# Substitutions in a minibinder against an EthD domain-containing protein

Target, an EthD domain-containing protein from Alphaproteobacteria: MYIVSVLYPKGNFDLDYYRQSHLPLVDRLLTPEGMSEMAYWQPTEDAPDAPFQLIAELRFADAETAGKALALHGKTTQDDIPNFTSVTPLILTGTLRAG

Starting minibinder, 94 residues: QTAEEVIAEFHREVERFNEEVKELGKGPSAKLQAAASNAFFFVRLIRRIIREFREKPNPSLDSVREMRRLYQIARDDFRAELLRLHREARRANQ

Structure prediction before any mutation:
Amino acid sequence: MYIVSVLYPKGNFDLDYYRQSHLPLVDRLLTPEGMSEMAYWQPTEDAPDAPFQLIAELRFADAETAGKALALHGKTTQDDIPNFTSVTPLILTGTLRAG
Amino acid sequence: QTAEEVIAEFHREVERFNEEVKELGKGPSAKLQAAASNAFFFVRLIRRIIREFREKPNPSLDSVREMRRLYQIARDDFRAELLRLHREARRANQ
Repeated sequence: MYIVSVLYPKGNFDLDYYRQSHLPLVDRLLTPEGMSEMAYWQPTEDAPDAPFQLIAELRFADAETAGKALALHGKTTQDDIPNFTSVTPLILTGTLRAG
Repeated sequence: QTAEEVIAEFHREVERFNEEVKELGKGPSAKLQAAASNAFFFVRLIRRIIREFREKPNPSLDSVREMRRLYQIARDDFRAELLRLHREARRANQ
């Protein structure tokens, strides 16, 4: 299982737009190309020094599937980011392993 | 031409693009820096795919060529945006 994580630093963030517009856009574009799961989480409020406010996790069967999906639609999803935040996310990829 | 030779050519193309992103992404413009960051992420993703092809005992030549073709299309889109934003950043500083 291959994971693409999108980490948003602290800053202005329109969570309503993110939930109501951005995530549906990502789902509409990437799920047909092989994204098997999409989720996000927010660090707890009792971690005041946490560098990130929101972390999205996109799952694909393998890197080739993720690569094709993001080559087709990645730029479109990235171009939507200024509509809900002025921060630049850090994007990480890796193999998701069961514990 | 063998799959190994195509993979090596593909890797060299990706590394050349990485150096191009470094050069085009220089400057204080937030939009330019964000576009460069997106292009660097794309490079890292493609490097991973190339590594996986190399780890296969007999990678499909057609699969390698198809991924390379898709890479080239996406790279050209990133390059065009980087060039546009680079020019805009120069005008804003004049």

The site combined a helical stretch of the target, including A63, G67, K68, L70, A71, K75 and Q78, with neighbouring strand residues such as Y2, I91 and T93. Helix 2 of the binder reached both parts, while helix 3 lay against the helical stretch. All structures and outcomes here were computed, and none was measured experimentally.

Each substitution was made in, and compared with, the best design so far, called the reference. The starting design was the first reference.

## Trial 1: N38D

N38D was predicted to weaken binding greatly and was not kept. Binder N38, in helix 2, had rested against target Q78, whereas the variant could not be placed reliably on the target. Aspartate has nearly the same shape as asparagine, so the added charge or the loss of the amide's hydrogen-bond donor may have been responsible.

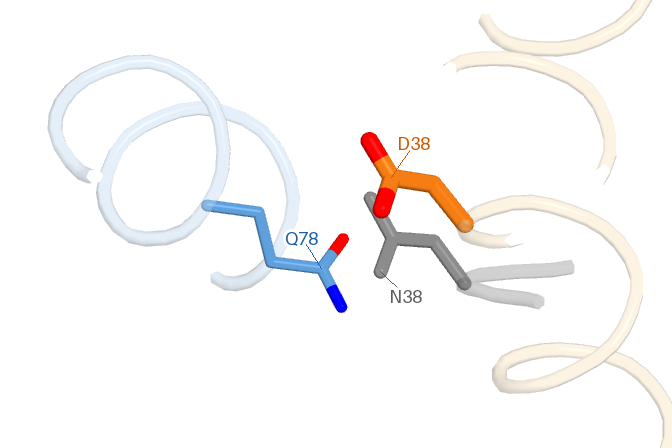
N38D beside target Q78, with the old side chain in gray, the new one in orange and target residues in blue. Here and below, any dashes link polar atoms that lie close in one sampled model; the text counts only contacts that most of the models share.

## Trial 2: E66Y

With E66Y the design ranked far worse, leaving the reference unchanged. Binder E66, in helix 3, had only grazed target K68, yet no dependable complex emerged with tyrosine. A lost attraction to the lysine is possible, but so marginal a contact does not explain the size of the effect.

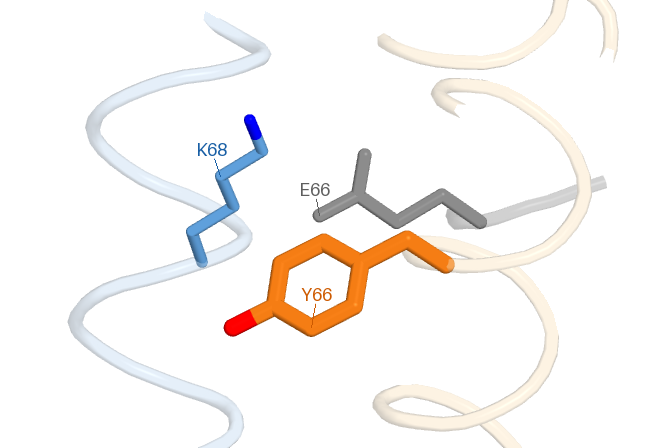
The binder's E66Y substitution near target K68.

## Trial 3: E52M

The predicted effect of E52M was strongly negative, and glutamate was retained. Binder E52, in helix 2, had made minimal contact with target A63, and methionine left the binding arrangement uncertain. The position may favor a polar or charged group, although that contact alone did not show why.

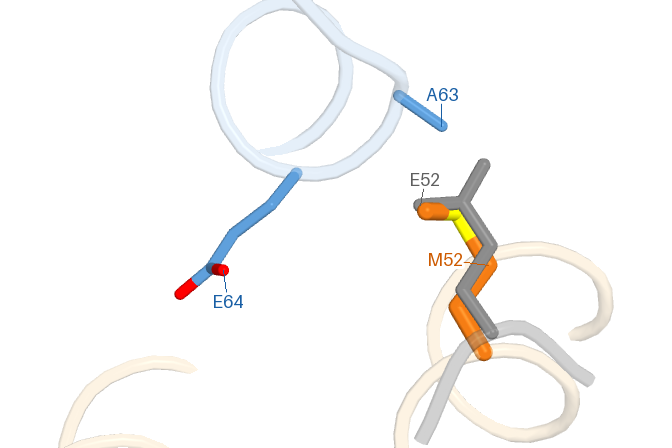
E52M shown with target A63 and E64.

## Trial 4: R48W

R48W was predicted to be tolerated, ranking about level with the reference, which stayed in place. Binder R48, in helix 2, had leaned on target Y2 and hydrogen-bonded to target T95. Tryptophan lost that bond but stayed against Y2 and reached target A63, against which binder E52 now also settled. The added packing plausibly offset the lost polar contact.

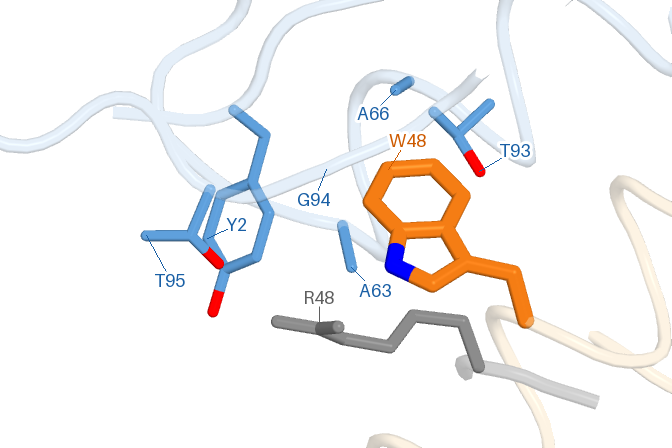
R48W among target Y2, A63, A66, T93, G94 and T95.

## Trial 5: A74L

The modelled interaction became much weaker with A74L, which was discarded. Binder A74, in helix 3, had sat against target A71, and the leucine variant had no well-defined bound position. Facing alanines allow helices to approach closely, so there was probably too little room for leucine.

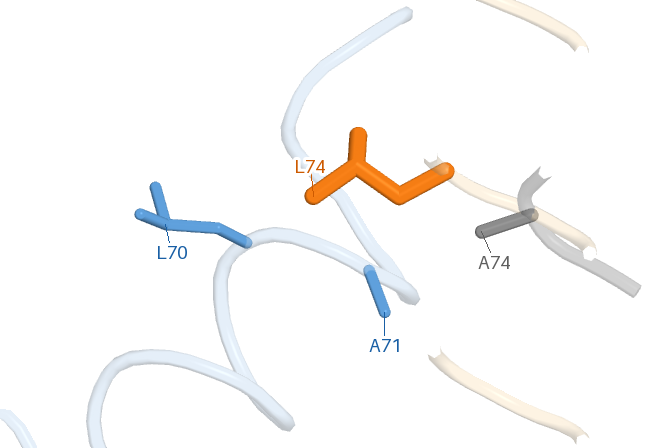
The binder's A74L substitution beside target L70 and A71.

## Trial 6: L45S

L45S was predicted to be severely damaging and was not carried forward. Binder L45, in helix 2, had covered target G67 and L70; with serine, the complex could not be modelled with confidence. Glycine leaves a shallow hollow on a helix that a nonpolar side chain can fill, and serine was likely too small and polar for that role.

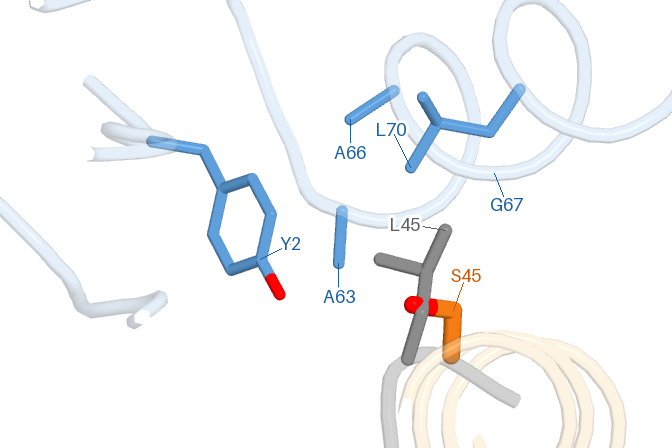
L45S with target Y2, A63, A66, G67 and L70.

## Trial 7: L70R

The binder substitution L70R ranked far below the reference and was dropped. The leucine, in helix 3, had lain against target K68, while arginine yielded no trustworthy arrangement of the chains. Leucine can pack along the hydrocarbon part of a lysine, whereas arginine may have brought a repelling positive charge too close.

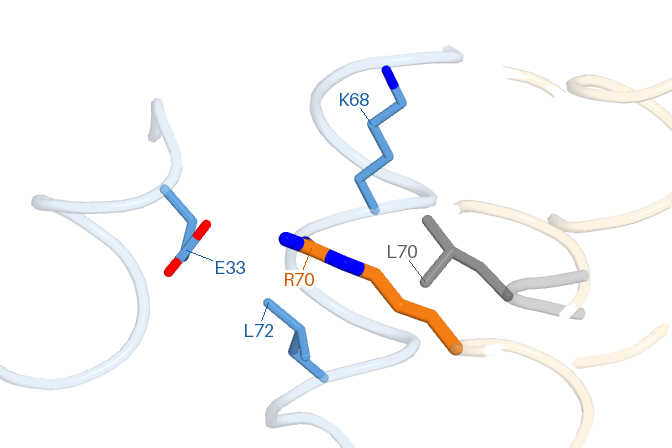
The binder's L70R substitution with target E33, K68 and L72.

## Trial 8: I49Y

I49Y had a large negative predicted effect, so the reference stood. Binder I49, in helix 2, had fitted against target A63 and G67, and the variant's placement was unreliable. These small residues leave the target backbone near the binder, and a tyrosine ring was probably too bulky for the gap.

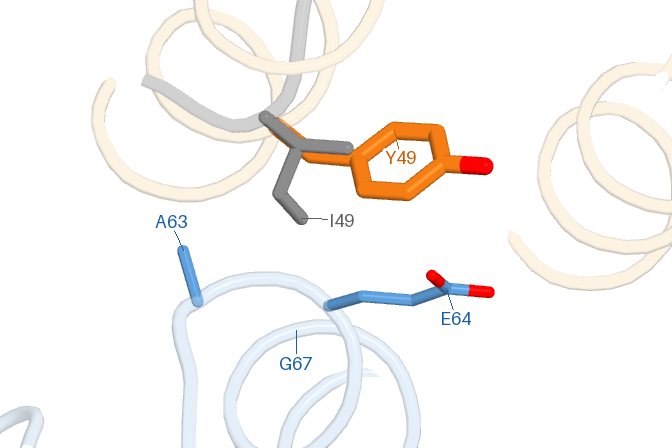
I49Y opposite target A63, E64 and G67.

## Trial 9: S37V

Predicted binding was much weaker after S37V, and serine was retained. Binder S37, in helix 2, had just brushed target T88, and valine gave no convincing complex. Valine is less polar and branches close to the backbone, but the original contact offered no clear explanation.

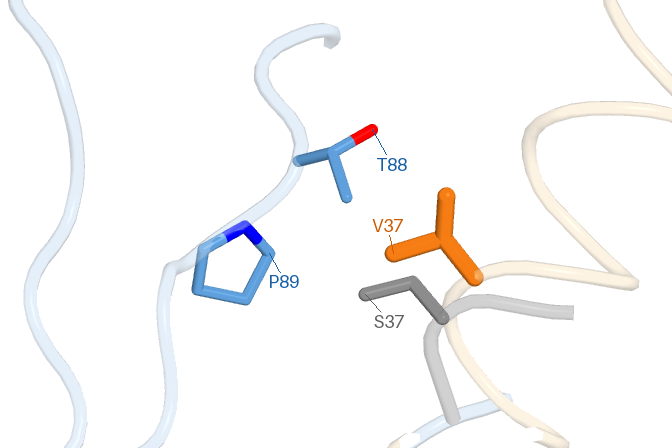
S37V near target T88 and P89.

## Trial 10: I49V

I49V was predicted to strengthen binding greatly, and the variant became the reference. Isoleucine had contacted target A63 and G67, whereas valine contacted target A63 and E64. Binder F53 also came to rest on E64, and binder K56 formed a salt bridge with it. Removing a single methylene group may have let this end of helix 2 seat more closely. Together with I49Y, the result suggested that space at position 49 was limited.

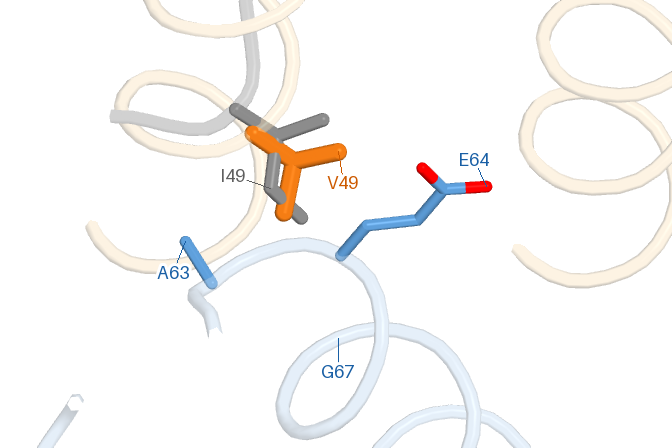
I49V opposite target A63, E64 and G67.

## Trial 11: N38D with V49 present

Repeated in the reference carrying V49, N38D ranked worse and was again rejected. This time a bound arrangement was obtained, with aspartate against target Q78, as asparagine had been. The contacts therefore did not explain the decline, but losses in both backgrounds suggested a preference for the neutral amide.

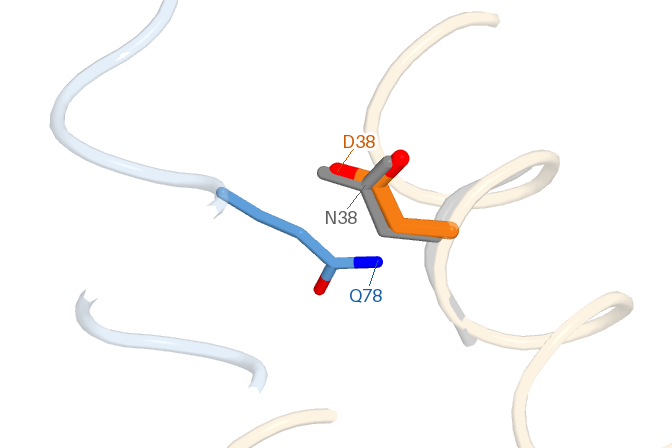
N38D beside target Q78.

## Trial 12: F53H

F53H made the modelled interaction weaker and was not adopted. Binder F53, in helix 2, had packed against target E64, and histidine hydrogen-bonded to that residue instead. The larger nonpolar ring may have contributed more than a hydrogen bond that had to compete with water.

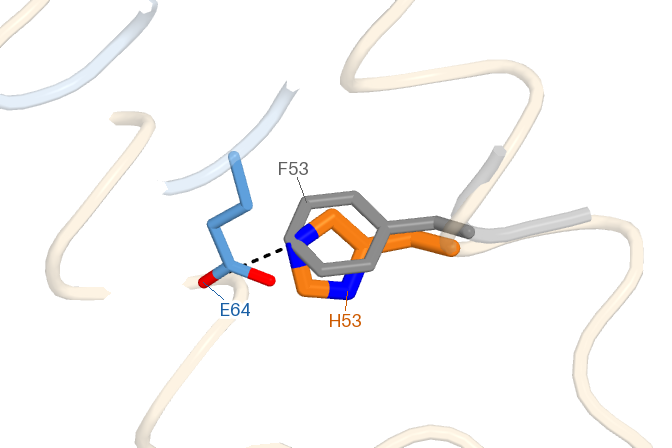
F53H next to target E64.

## Trial 13: F78Y

F78Y was predicted to be advantageous and joined I49V in the reference. Binder F78, in helix 3, had lain against target K75. Tyrosine preserved this packing and added a hydrogen bond to target Q78. The gain probably came from the hydroxyl, which supplied a polar contact without sacrificing the existing ring contact.

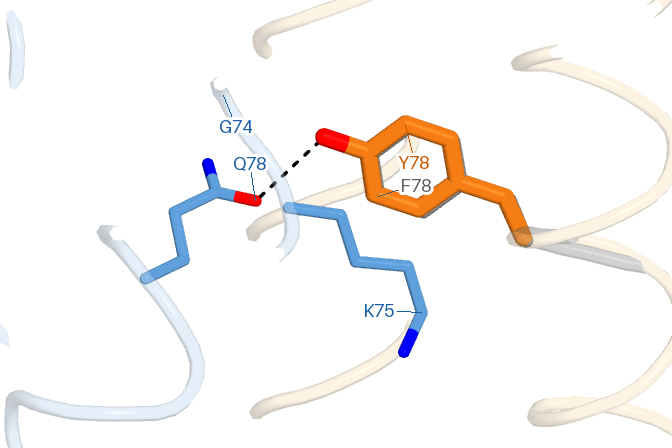
The binder's F78Y substitution with target G74, K75 and Q78.

## Trial 14: K56R

The predicted effect of K56R was neutral, and the reference kept lysine. At this binder loop position, lysine and arginine each formed a salt bridge with target E64. The positive charge thus appeared to matter more than the shape of the group carrying it.

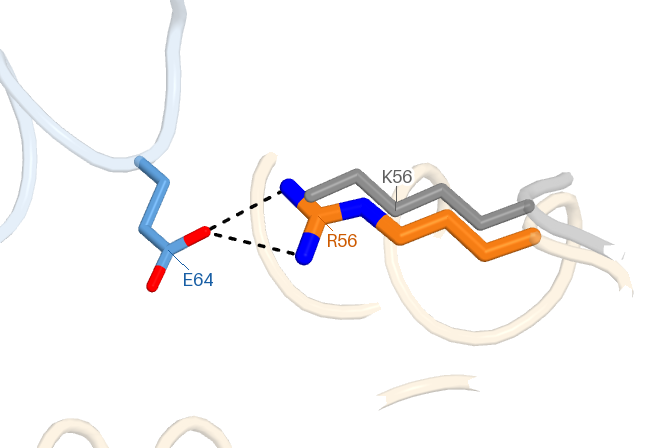
K56R alongside target E64.

## Trial 15: R48D

The modelled interaction grew stronger with R48D, which was carried forward with I49V and F78Y. Arginine had packed against target Y2 and hydrogen-bonded to target T95. Aspartate kept the packing but made its hydrogen bonds to target Y2 and T93. Binder E52 also gained a hydrogen bond to the backbone of target A63 and came against target D62, despite their like charges. Since bulky tryptophan had brought no gain, a short hydrogen-bond acceptor may have suited this spot better than either large residue.

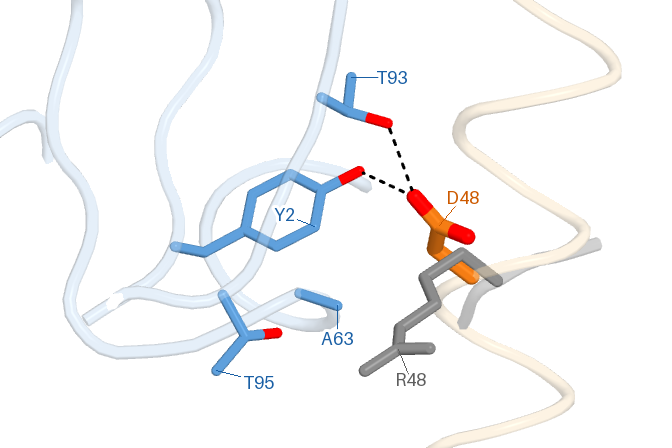
R48D among target Y2, A63, T93 and T95.

## Trial 16: E81Y

E81Y left predicted binding essentially unchanged and was not incorporated. Binder E81, in helix 3, had packed against target K75 and formed a salt bridge with it, while lying near the like-charged target D79. Tyrosine kept only the packing. Losing an attraction and a repulsion together may have had little net effect.

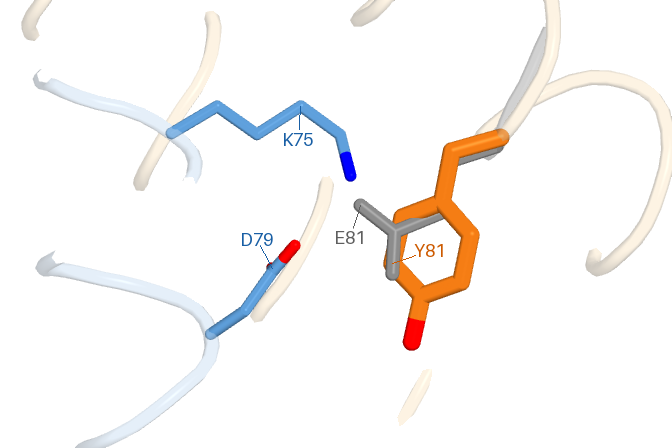
E81Y with target K75 and D79.

## The final design

The best design carried R48D, I49V and F78Y. It ranked far better than the start, and its interface was predicted with confidence.

Final sequence: QTAEEVIAEFHREVERFNEEVKELGKGPSAKLQAAASNAFFFVRLIRDVIREFREKPNPSLDSVREMRRLYQIARDDYRAELLRLHREARRANQ

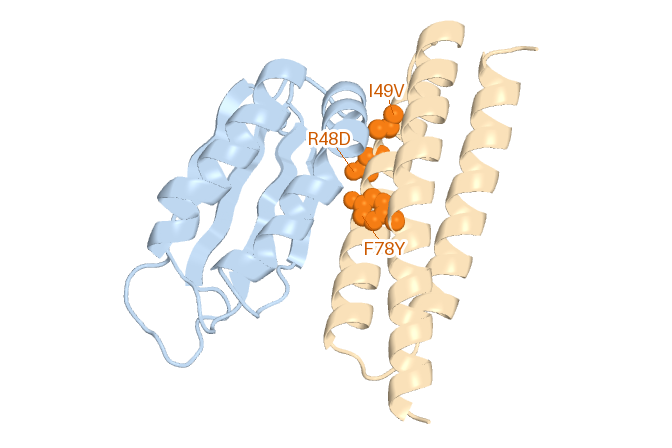
The whole final complex, with the target in pale blue, the binder in pale orange and side chains that differ from the start as orange spheres.

## What the predictions favor against this target

The predictions favored a closely fitted nonpolar core. In the final model, binder F41 spanned target V4, L70, I91 and T93, binder L45 covered target Y2, A66, G67 and L70, and binder F42 met target A71. Binder M67 and L70 lay against target K68. Small side chains were preferred opposite the target's alanines, with binder V49 facing A63 and binder A74 facing A71.

Around this core, the favored binder had a short acceptor, D48, for target Y2 and T93, and neutral polar groups, N38 and Y78, for target Q78. Target E64 was best met by a nonpolar ring at binder position 53, with either lysine or arginine at 56. Binder E52 hydrogen-bonded to the target backbone at A63 and E64, and binder R44 did so at I91. Binder position 81 accepted glutamate or tyrosine.

The predictions argued against bulky residues at binder positions 49 and 74, a small polar residue at 45, positive charge at 70, negative charge at 38 and histidine at 53. They also disfavored S37V, E52M and E66Y, so polar binder residues at the rim were not necessarily free to change, even where they hardly met the target.